User: The target is an Appr-1-p processing protein from Gammaproteobacteria, possibly just one domain of it, and the binder is a 78-residue minibinder.

Target: MPISVFNDNIFTSKAQTLVNTVNCEGIMGAGIALECRLRYPDMFNRYQQFCEQKQLYPGKLWLYKGDDRWILNFPTKLQWKLPSKLQYLELGFTNLLQTYQQRGITSIALPLLGADRGGLDKQQVLALMQQRLAPLAEHITVEIYLYRPDAKDDLFNQFAHQLGRLNAAQLKDQTGISTQRLETLQHAVVSGRYAQINQLVELPGIGLKTLEQVFRFCQQPPPENINLF

Starting binder: MSEEERQRRRYREELDFLEEMVRRLVDDDDDREDIEELIEQFRDAIDNVDDLEELVLLFRIYMQYILKQLREVLRRQR

Predicted structure:
Amino acid sequence: MPISVFNDNIFTSKAQTLVNTVNCEGIMGAGIALECRLRYPDMFNRYQQFCEQKQLYPGKLWLYKGDDRWILNFPTKLQWKLPSKLQYLELGFTNLLQTYQQRGITSIALPLLGADRGGLDKQQVLALMQQRLAPLAEHITVEIYLYRPDAKDDLFNQFAHQLGRLNAAQLKDQTGISTQRLETLQHAVVSGRYAQINQLVELPGIGLKTLEQVFRFCQQPPPENINLF
Amino acid sequence: MSEEERQRRRYREELDFLEEMVRRLVDDDDDREDIEELIEQFRDAIDNVDDLEELVLLFRIYMQYILKQLREVLRRQR
């Protein structure tokens, strides 16, 4: 069956497993990797341990089974500053094809591997992915997501909603973020220039700690009806 | 001593032989360096894998790719 190609936000996918592109050095600093770090901090901590121990290398795939989603960490670089190589993708595809069933993978969504910050040609990568993943697509649903920076996701929409609903004191109390930083975030979210929380790291005064507070806030259950059943 | 360590030693010996063959058979310097880089990367990975199942998988994945590349390079030379 054909592989579906979407120009959309991969976190809107209904696939059981999402592919995260990683280096072997222990940095998830931008894009989908930063989003995965923020959504799955325990995964990021373990990933850093693998890299420190030299246990992550091209061709090794590491499956993290999160409560809401499985994340398949797919090395496309040796070091974060070095370019991706098609050979690293080929090694990873061979692993995936040989192990997906044993891993319990039943559907999978992938970004363009190694194209954005990795420097590989987008058309070449897309062609390679369609060719190499075609045998997998005979057995499970395979989706490729082309990066769309203006495509919002569930957490961004939730954050934007809460920023509009809560007053300044409630926001500070519930997030732990300073009033000045909350104003920066609120202005940015209203501007319409951002669609994903990871993108907010580019704002002045907004660093990784602030984004961790945002993600923790967004992942809290809303004030709920007390379930007495 | 362990089955994993015995298998690791056998795989290292096969890589040594493969590297020698690459040096003898591949004429183009860039092609030879590309394949030698893969062999070196694989040697490093072998040293850090403690699980026998992973070691066997690693060997299969890398050797399949390296041999595919070597066949293509040699075909282009003739």
């Amino acid at each position: 069956m054909p592989i579906s190609v979407f120009n959309d936000n991969i976190f809107t996918s209904k696939a059981q497993t999402l592919v995260n592109t990683v280096n072997c050095e222990g940095i998830m600093g931008a894009g989908i990797a930063l989003e995965c770090r923020l959504r799955y901090p325990d995964m990021f901590n373990r990933y850093q341990q693998f890299c420190e121990q030299k246990q992550l290398y091209p061709g090794k795939l590491w499956l993290y089974k999160g409560d809401d989603r499985w994340i398949l960490n797919f090395p496309t670089k040796l070091q974060w500053k070095l370019p991706s190589k098609l050979q690293y993708l080929e090694l990873g595809f061979t692993n995936l094809l040989q192990t997906y069933q044993q891993r319990g993978i039943t559907s999978i969504a992938l970004p363009l591997l190694g194209a954005d910050r990795g420097g590989l040609d987008k058309q070449q990568v897309l062609a390679l992915m369609q060719q190499r993943l075609a045998p997998l697509a005979e057995h499970i649903t395979v989706e490729i997501y082309l990066y769309r920076p203006d495509a919002k996701d569930d957490l961004f929409n939730q954050f934007a909603h809460q920023l509009g609903r809560l007053n300044a004191a409630q926001l500070k109390d519930q997030t732990g973020i300073s009033t000045q930083r909350l104003e920066t975030l609120q202005h940015a979210v209203v501007s319409g220039r951002y669609a994903q929380i990871n993108q907010l790291v580019e704002l002045p005064g907004i660093g990784l700690k602030t984004l961790e507070q945002v993600f923790r806030f967004c992942q809290q259950p809303p004030p709920e009806n007390i379930n007495l059943f | 001593m362990s089955e994993e360590e015995r298998q690791r030693r056998r795989y290292r010996e096969e890589l040594d032989f493969l590297e020698e063959m690459v040096r003898r058979l591949v004429d183009d310097d860039d092609d030879r360096e590309d394949i030698e880089e893969l062999i070196e990367q694989f040697r490093d990975a072998i040293d850090n894998v403690d699980d026998l199942e992973e070691l066997v998988l690693l060997f299969r994945i890398y050797m399949q790719y390296i041999l595919k590349q070597l066949r293509e390079v040699l075909r282009r030379q003739r």

Where is the site?

Reply: It spans the target's loop residues K54 to K60, L78 and K85, and a helical stretch from Q87 to T99. The binder meets it with its second and third helices and the loop between them. Structures and outcomes alike are computed by a model assessing the interface, with no lab measurement.

User: Each variant is made from the best design so far and compared with it. What do the binder mutations E40→N and V49→F do?

Reply: The predicted effect is positive, and both carry forward. Position 40, in helix 2, has no lasting target contact either way. In the loop, F49 replaces valine against the target's Y57, plausibly offering that ring more surface. The binder's E37 also gains a hydrogen bond to target Y88, while its E54 loses one to Y57. Neither mutation is isolated.

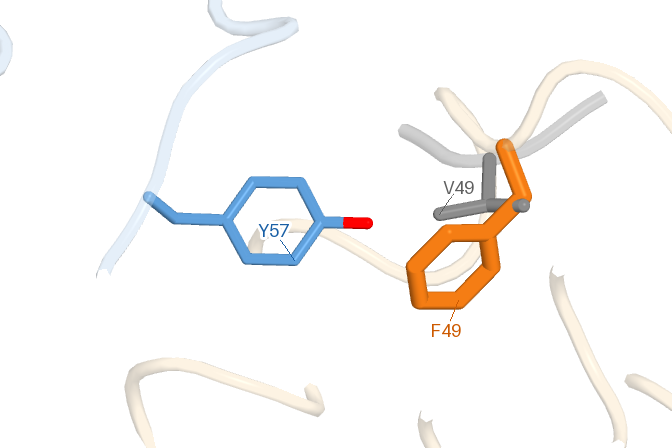
V49→F beside target Y57, with the old side chain gray, the new one orange and target residues blue. Each close-up shows one of several predicted models, with close polar atoms joined by dashes; the text goes by what most predictions agree on, which may be fewer bonds.

User: What about E37→Q with L58→E?

Reply: Their predicted effect is strongly negative, and the binder cannot be placed reliably. E37, in helix 2, forms a salt bridge with target K85 and hydrogen bonds with Q87 and Y88. L58, in helix 3, rests against target Y57 and K60. Removing one charge or putting another into a nonpolar contact could be responsible.

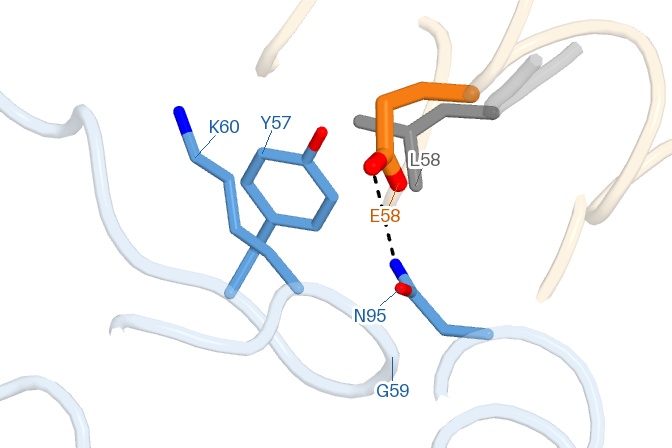
L58→E with target Y57, G59, K60 and N95.

User: And D34→S with L58→I?

Reply: Here the predicted effect is negative. In helix 2, S34 hydrogen-bonds to target Q87, which aspartate only grazes. I58 keeps leucine's contact with target Y57 but loses K60. Isoleucine branches nearer the backbone and may fit less well, though the serine could also contribute.

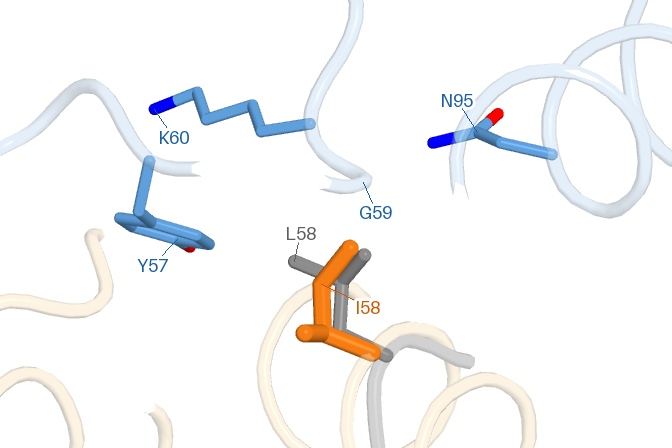
L58→I with target Y57, G59, K60 and N95.

User: How does Q41→R with Y65→N fare?

Reply: The predicted effect is large and negative, leaving no dependable binding position. Q41, in helix 2, touches target L78, while Y65, in helix 3, lies across target Q87, E90 and L91. Both mutations put strongly polar groups beside leucines, a possible reason for the loss.

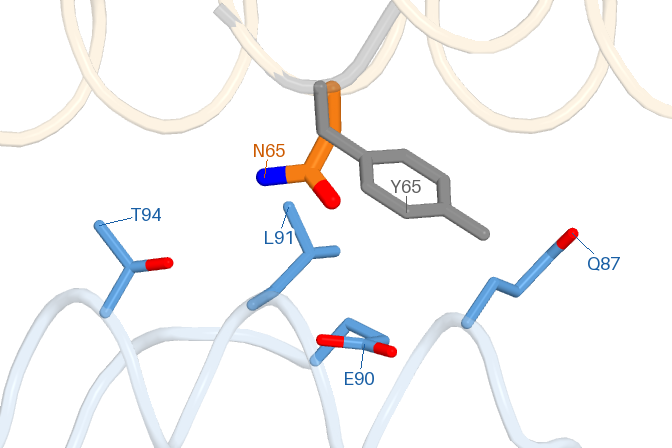
Y65→N laid onto the earlier design's pose, with target Q87, E90, L91 and T94.

User: What does E54→L do alone?

Reply: It has a strongly negative predicted effect, and the binder's placement becomes uncertain. The binder's E54, in helix 3, lies along target K60 and forms a salt bridge with it. Leucine cannot pair with that charge, which suggests the acid matters.

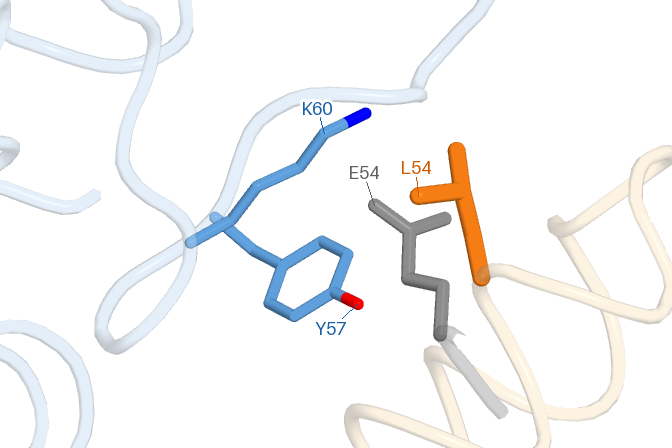
E54→L with target Y57 and K60.

User: And E37→Y?

Reply: The predicted effect is sharply negative. Tyrosine hydrogen-bonds to target Y88 and leans against it, but loses glutamate's salt bridge with K85 and hydrogen bond with Q87. The bulky ring seems a poor match for this polar cluster.

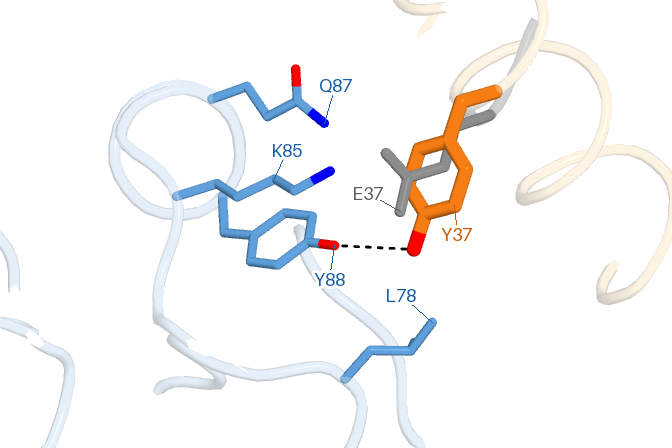
E37→Y with target L78, K85, Q87 and Y88.

User: What happens with E37→R and I61→M?

Reply: Together they have a large negative predicted effect, with no trustworthy arrangement of the complex. Arginine replaces the partner of target K85 with a like charge, which could repel it. I61, in helix 3, nestles against target L91, T94 and N95. Whether the more flexible methionine suits that spot cannot be separated out.

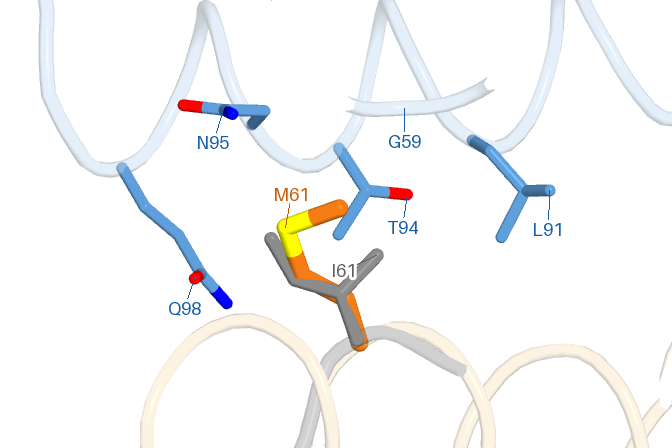
I61→M with target G59, L91, T94, N95 and Q98.

User: How about A45→K with Y65→R?

Reply: The predicted effect is strongly negative, and the binder finds no convincing position. A45, in helix 2, touches target Y57, and Y65 covers target Q87, E90 and L91. Long, charged side chains may be hard to accommodate at either contact, even with the acidic E90 nearby.

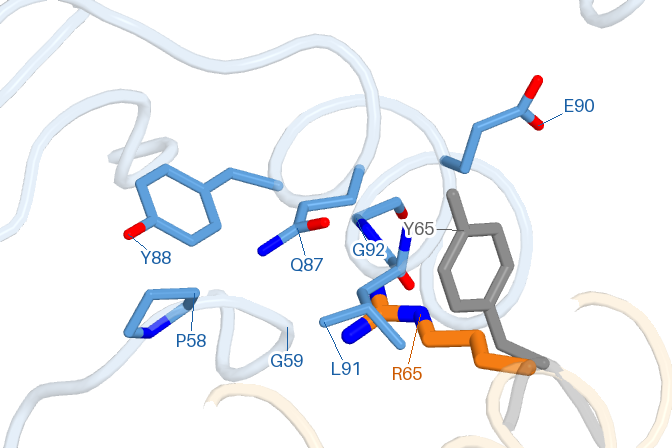
Y65→R laid onto the earlier design's pose, with target P58, G59, Q87, Y88, E90, L91 and G92.

User: And A45→V by itself?

Reply: Its predicted effect is strongly positive, making this the best design so far. Valine keeps alanine's contact with target Y57, and its extra methyl groups probably fill the space beside the ring better. The binder's D44 now touches Y57 too, and F49 reaches target Q55 and K60. These gains apparently outweigh binder L58 leaving Y57 and N48 losing a hydrogen bond to the backbone of target K54.

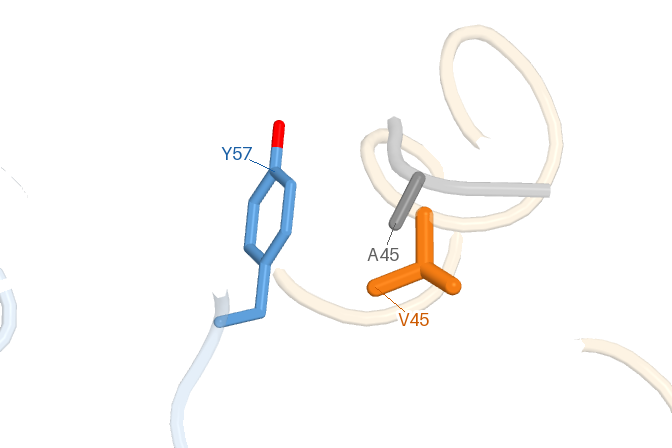
A45→V beside target Y57.

User: What do Q41→L and F42→M do?

Reply: The predicted effect is positive, so both are kept. At this stage Q41 touches target P58, whereas leucine reaches Y57, P58 and L78, a largely nonpolar patch that should suit it. Position 42, also in helix 2, stays without a stable target contact. The contacts point to leucine, but methionine could act indirectly.

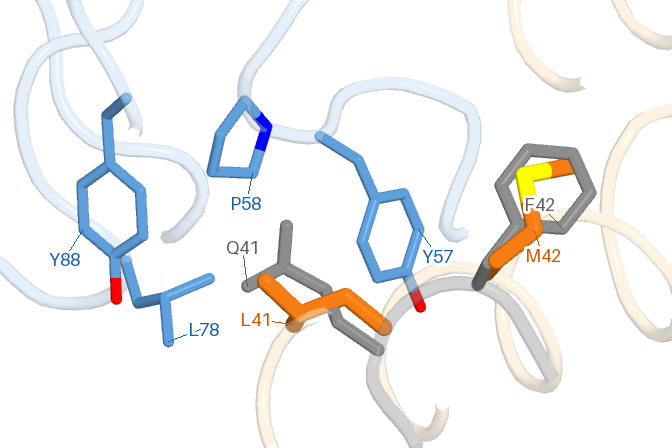
Q41→L and F42→M with target Y57, P58, L78 and Y88.

User: What about E54→D?

Reply: The predicted effect is about neutral, and the design keeps E54. The shorter aspartate no longer lies along target K60 but preserves the salt bridge. Set beside the leucine variant, this suggests that charge matters more than length here.

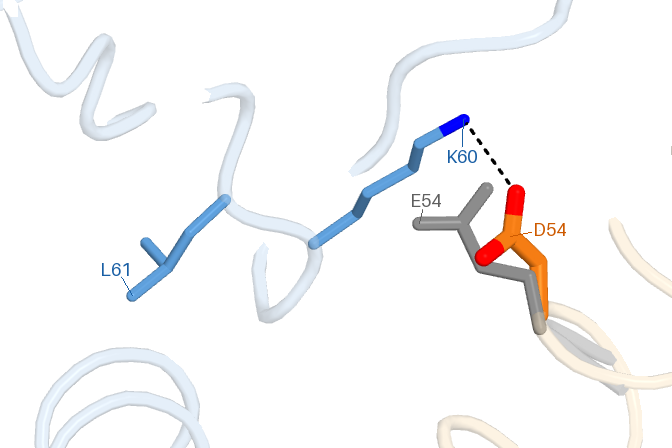
E54→D with target K60 and L61.

User: And E37→N with L41→I?

Reply: There is essentially no predicted change, so neither is adopted. N37 loses the salt bridge with target K85 but still hydrogen-bonds to Q87 and Y88. I41 retains target Y57, P58 and L78 and adds Y88. The salt bridge thus appears dispensable in this pairing, perhaps because the hydrogen bonds survive or because isoleucine compensates.

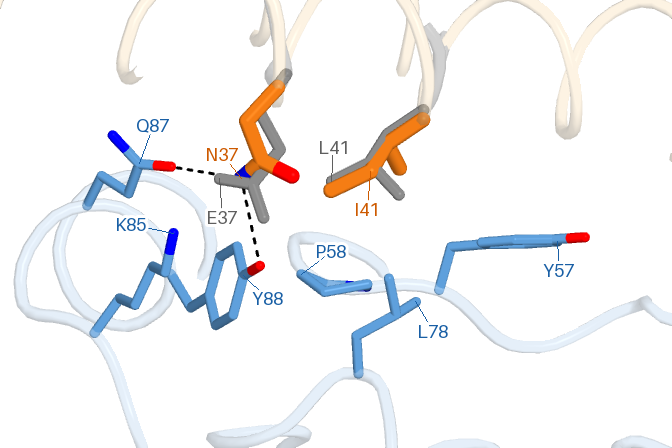
L41→I and E37→N with target Y57, P58, L78, K85, Q87 and Y88.

User: How do F49→N and Y65→V compare?

Reply: They come out roughly neutral in predicted effect and are not carried forward. N49 gives up target Q55 and K60 but stays against Y57, adding a backbone hydrogen bond. V65 loses target Q87 while keeping E90 and L91. Elsewhere, binder L41 shifts from target Y57 and P58 toward Y88, and binder L38 reaches L91. Neither aromatic ring seems essential when the interface can readjust like this.

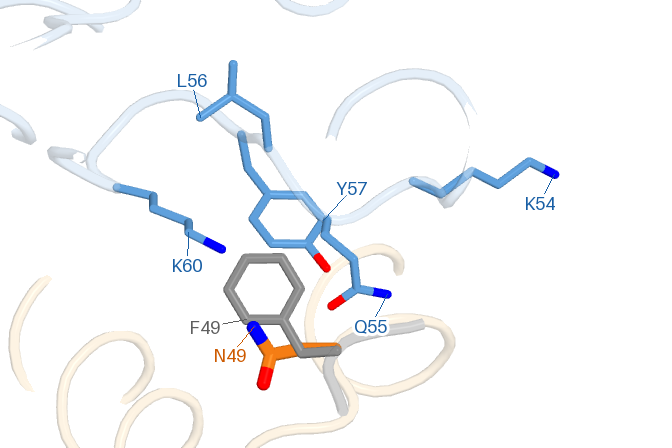
F49→N with target K54, Q55, L56, Y57 and K60.

User: What about E37→K with E54→T?

Reply: The predicted effect is heavily negative, and the docking becomes unreliable. Both binder glutamates lose their pairing with target lysines: position 37 now brings a like charge toward K85, and threonine offers K60 no countercharge. Either might be enough.

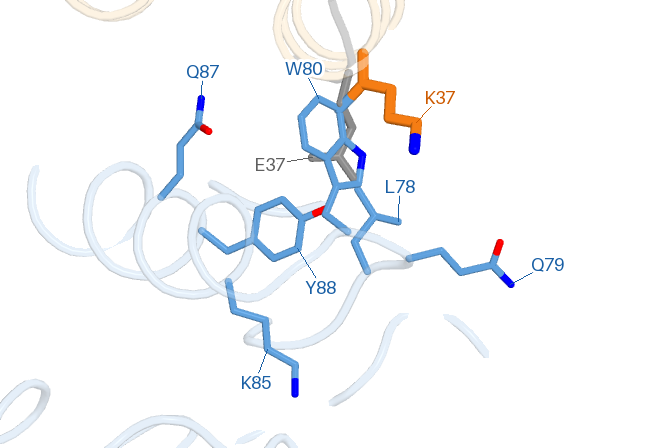
E37→K with target L78, Q79, W80, K85, Q87 and Y88.

User: And E37→K with Y62→H?

Reply: This pair has a large negative predicted effect. K37 makes no persistent contact, abandoning target K85, Q87 and Y88. In helix 3, H62 keeps tyrosine's hydrogen bond to the backbone of target P58 and its contact with L91, but no longer rests against P58. Lysine looks the likelier cause, although histidine is not tested alone.

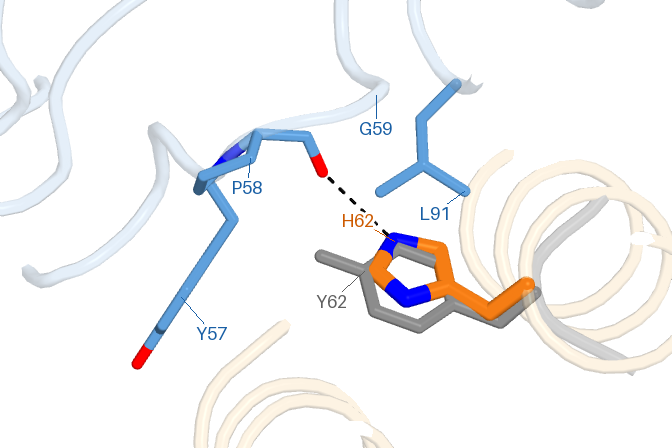
Y62→H with target Y57, P58, G59 and L91.

User: What do L58→D and I61→S do?

Reply: Their predicted effect is strongly negative. The binder's L58 sits against target G59 and K60, while aspartate forms a salt bridge with K60 and a hydrogen bond with Y57. S61 only brushes target L91 and T94, where isoleucine fits closely and also reaches N95. Binder L41 and D44 lose Y57 as well. The new polar links apparently cannot replace the lost nonpolar packing.

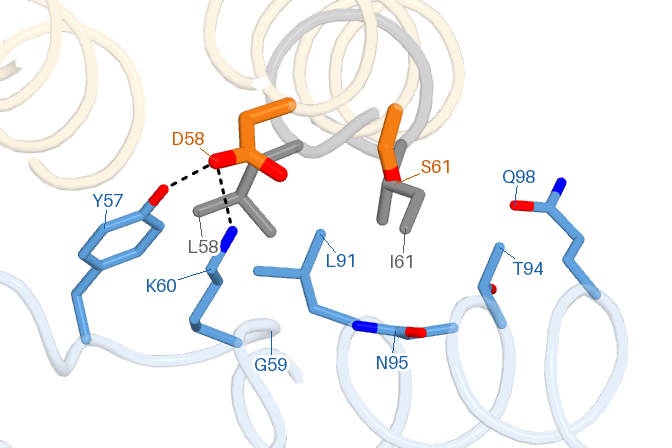
L58→D and I61→S with target Y57, G59, K60, L91, T94, N95 and Q98.

User: And Q64→T?

Reply: The predicted effect is negligible, and Q64 stays. This helix 3 glutamine only skims target T94 and Q98, and threonine makes no sustained contact, so there seems to be little to lose.

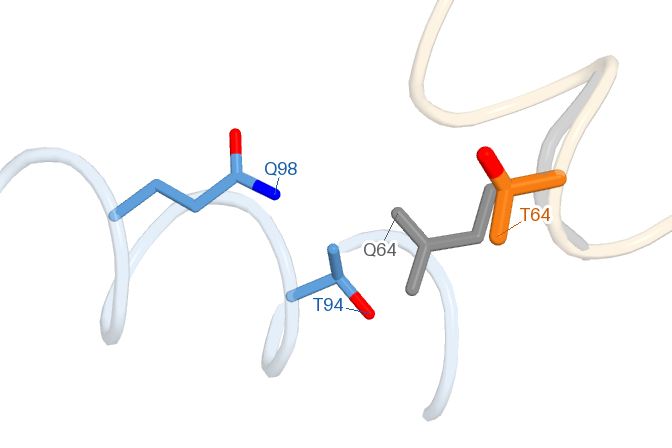
Q64→T with target T94 and Q98.

User: Which design is best overall?

Reply: The one carrying E40→N, Q41→L, F42→M, A45→V and V49→F. Its predicted interface is confident and far better than the starting one.

Final binder: MSEEERQRRRYREELDFLEEMVRRLVDDDDDREDIEELINLMRDVIDNFDDLEELVLLFRIYMQYILKQLREVLRRQR

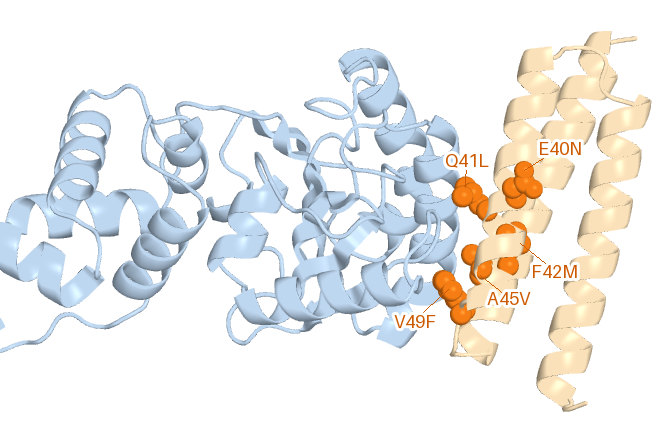
The whole final complex, with the target pale blue, the binder pale orange and side chains that differ from the start as orange spheres.

User: What does this target want from a binder?

Reply: The predictions favor nonpolar cover around the target's Y57, P58 and L78. Valine at binder position 45 is the clearest gain, with leucine or isoleucine at 41. Phenylalanine at 49 fits, though it appears replaceable.

On helix 3, they favor keeping L58 against target G59 and K60, I61 against L91, T94 and N95, and Y62 by the P58 backbone, although changes there are only tested in pairs. Position 65 accepts tyrosine or, in one pairing, valine against target L91.

Polar partners matter too. Binder position 54 needs an acid, glutamate or aspartate, for target K60. Position 37 suits glutamate, or asparagine alongside I41, both hydrogen-bonding to target Q87 and Y88.

The predictions argue against tyrosine at 37 and leucine at 54. On evidence from paired mutations, they also disfavor positive charge at 37, 41, 45 or 65, acids at 58, and small polar residues at 61 or 65.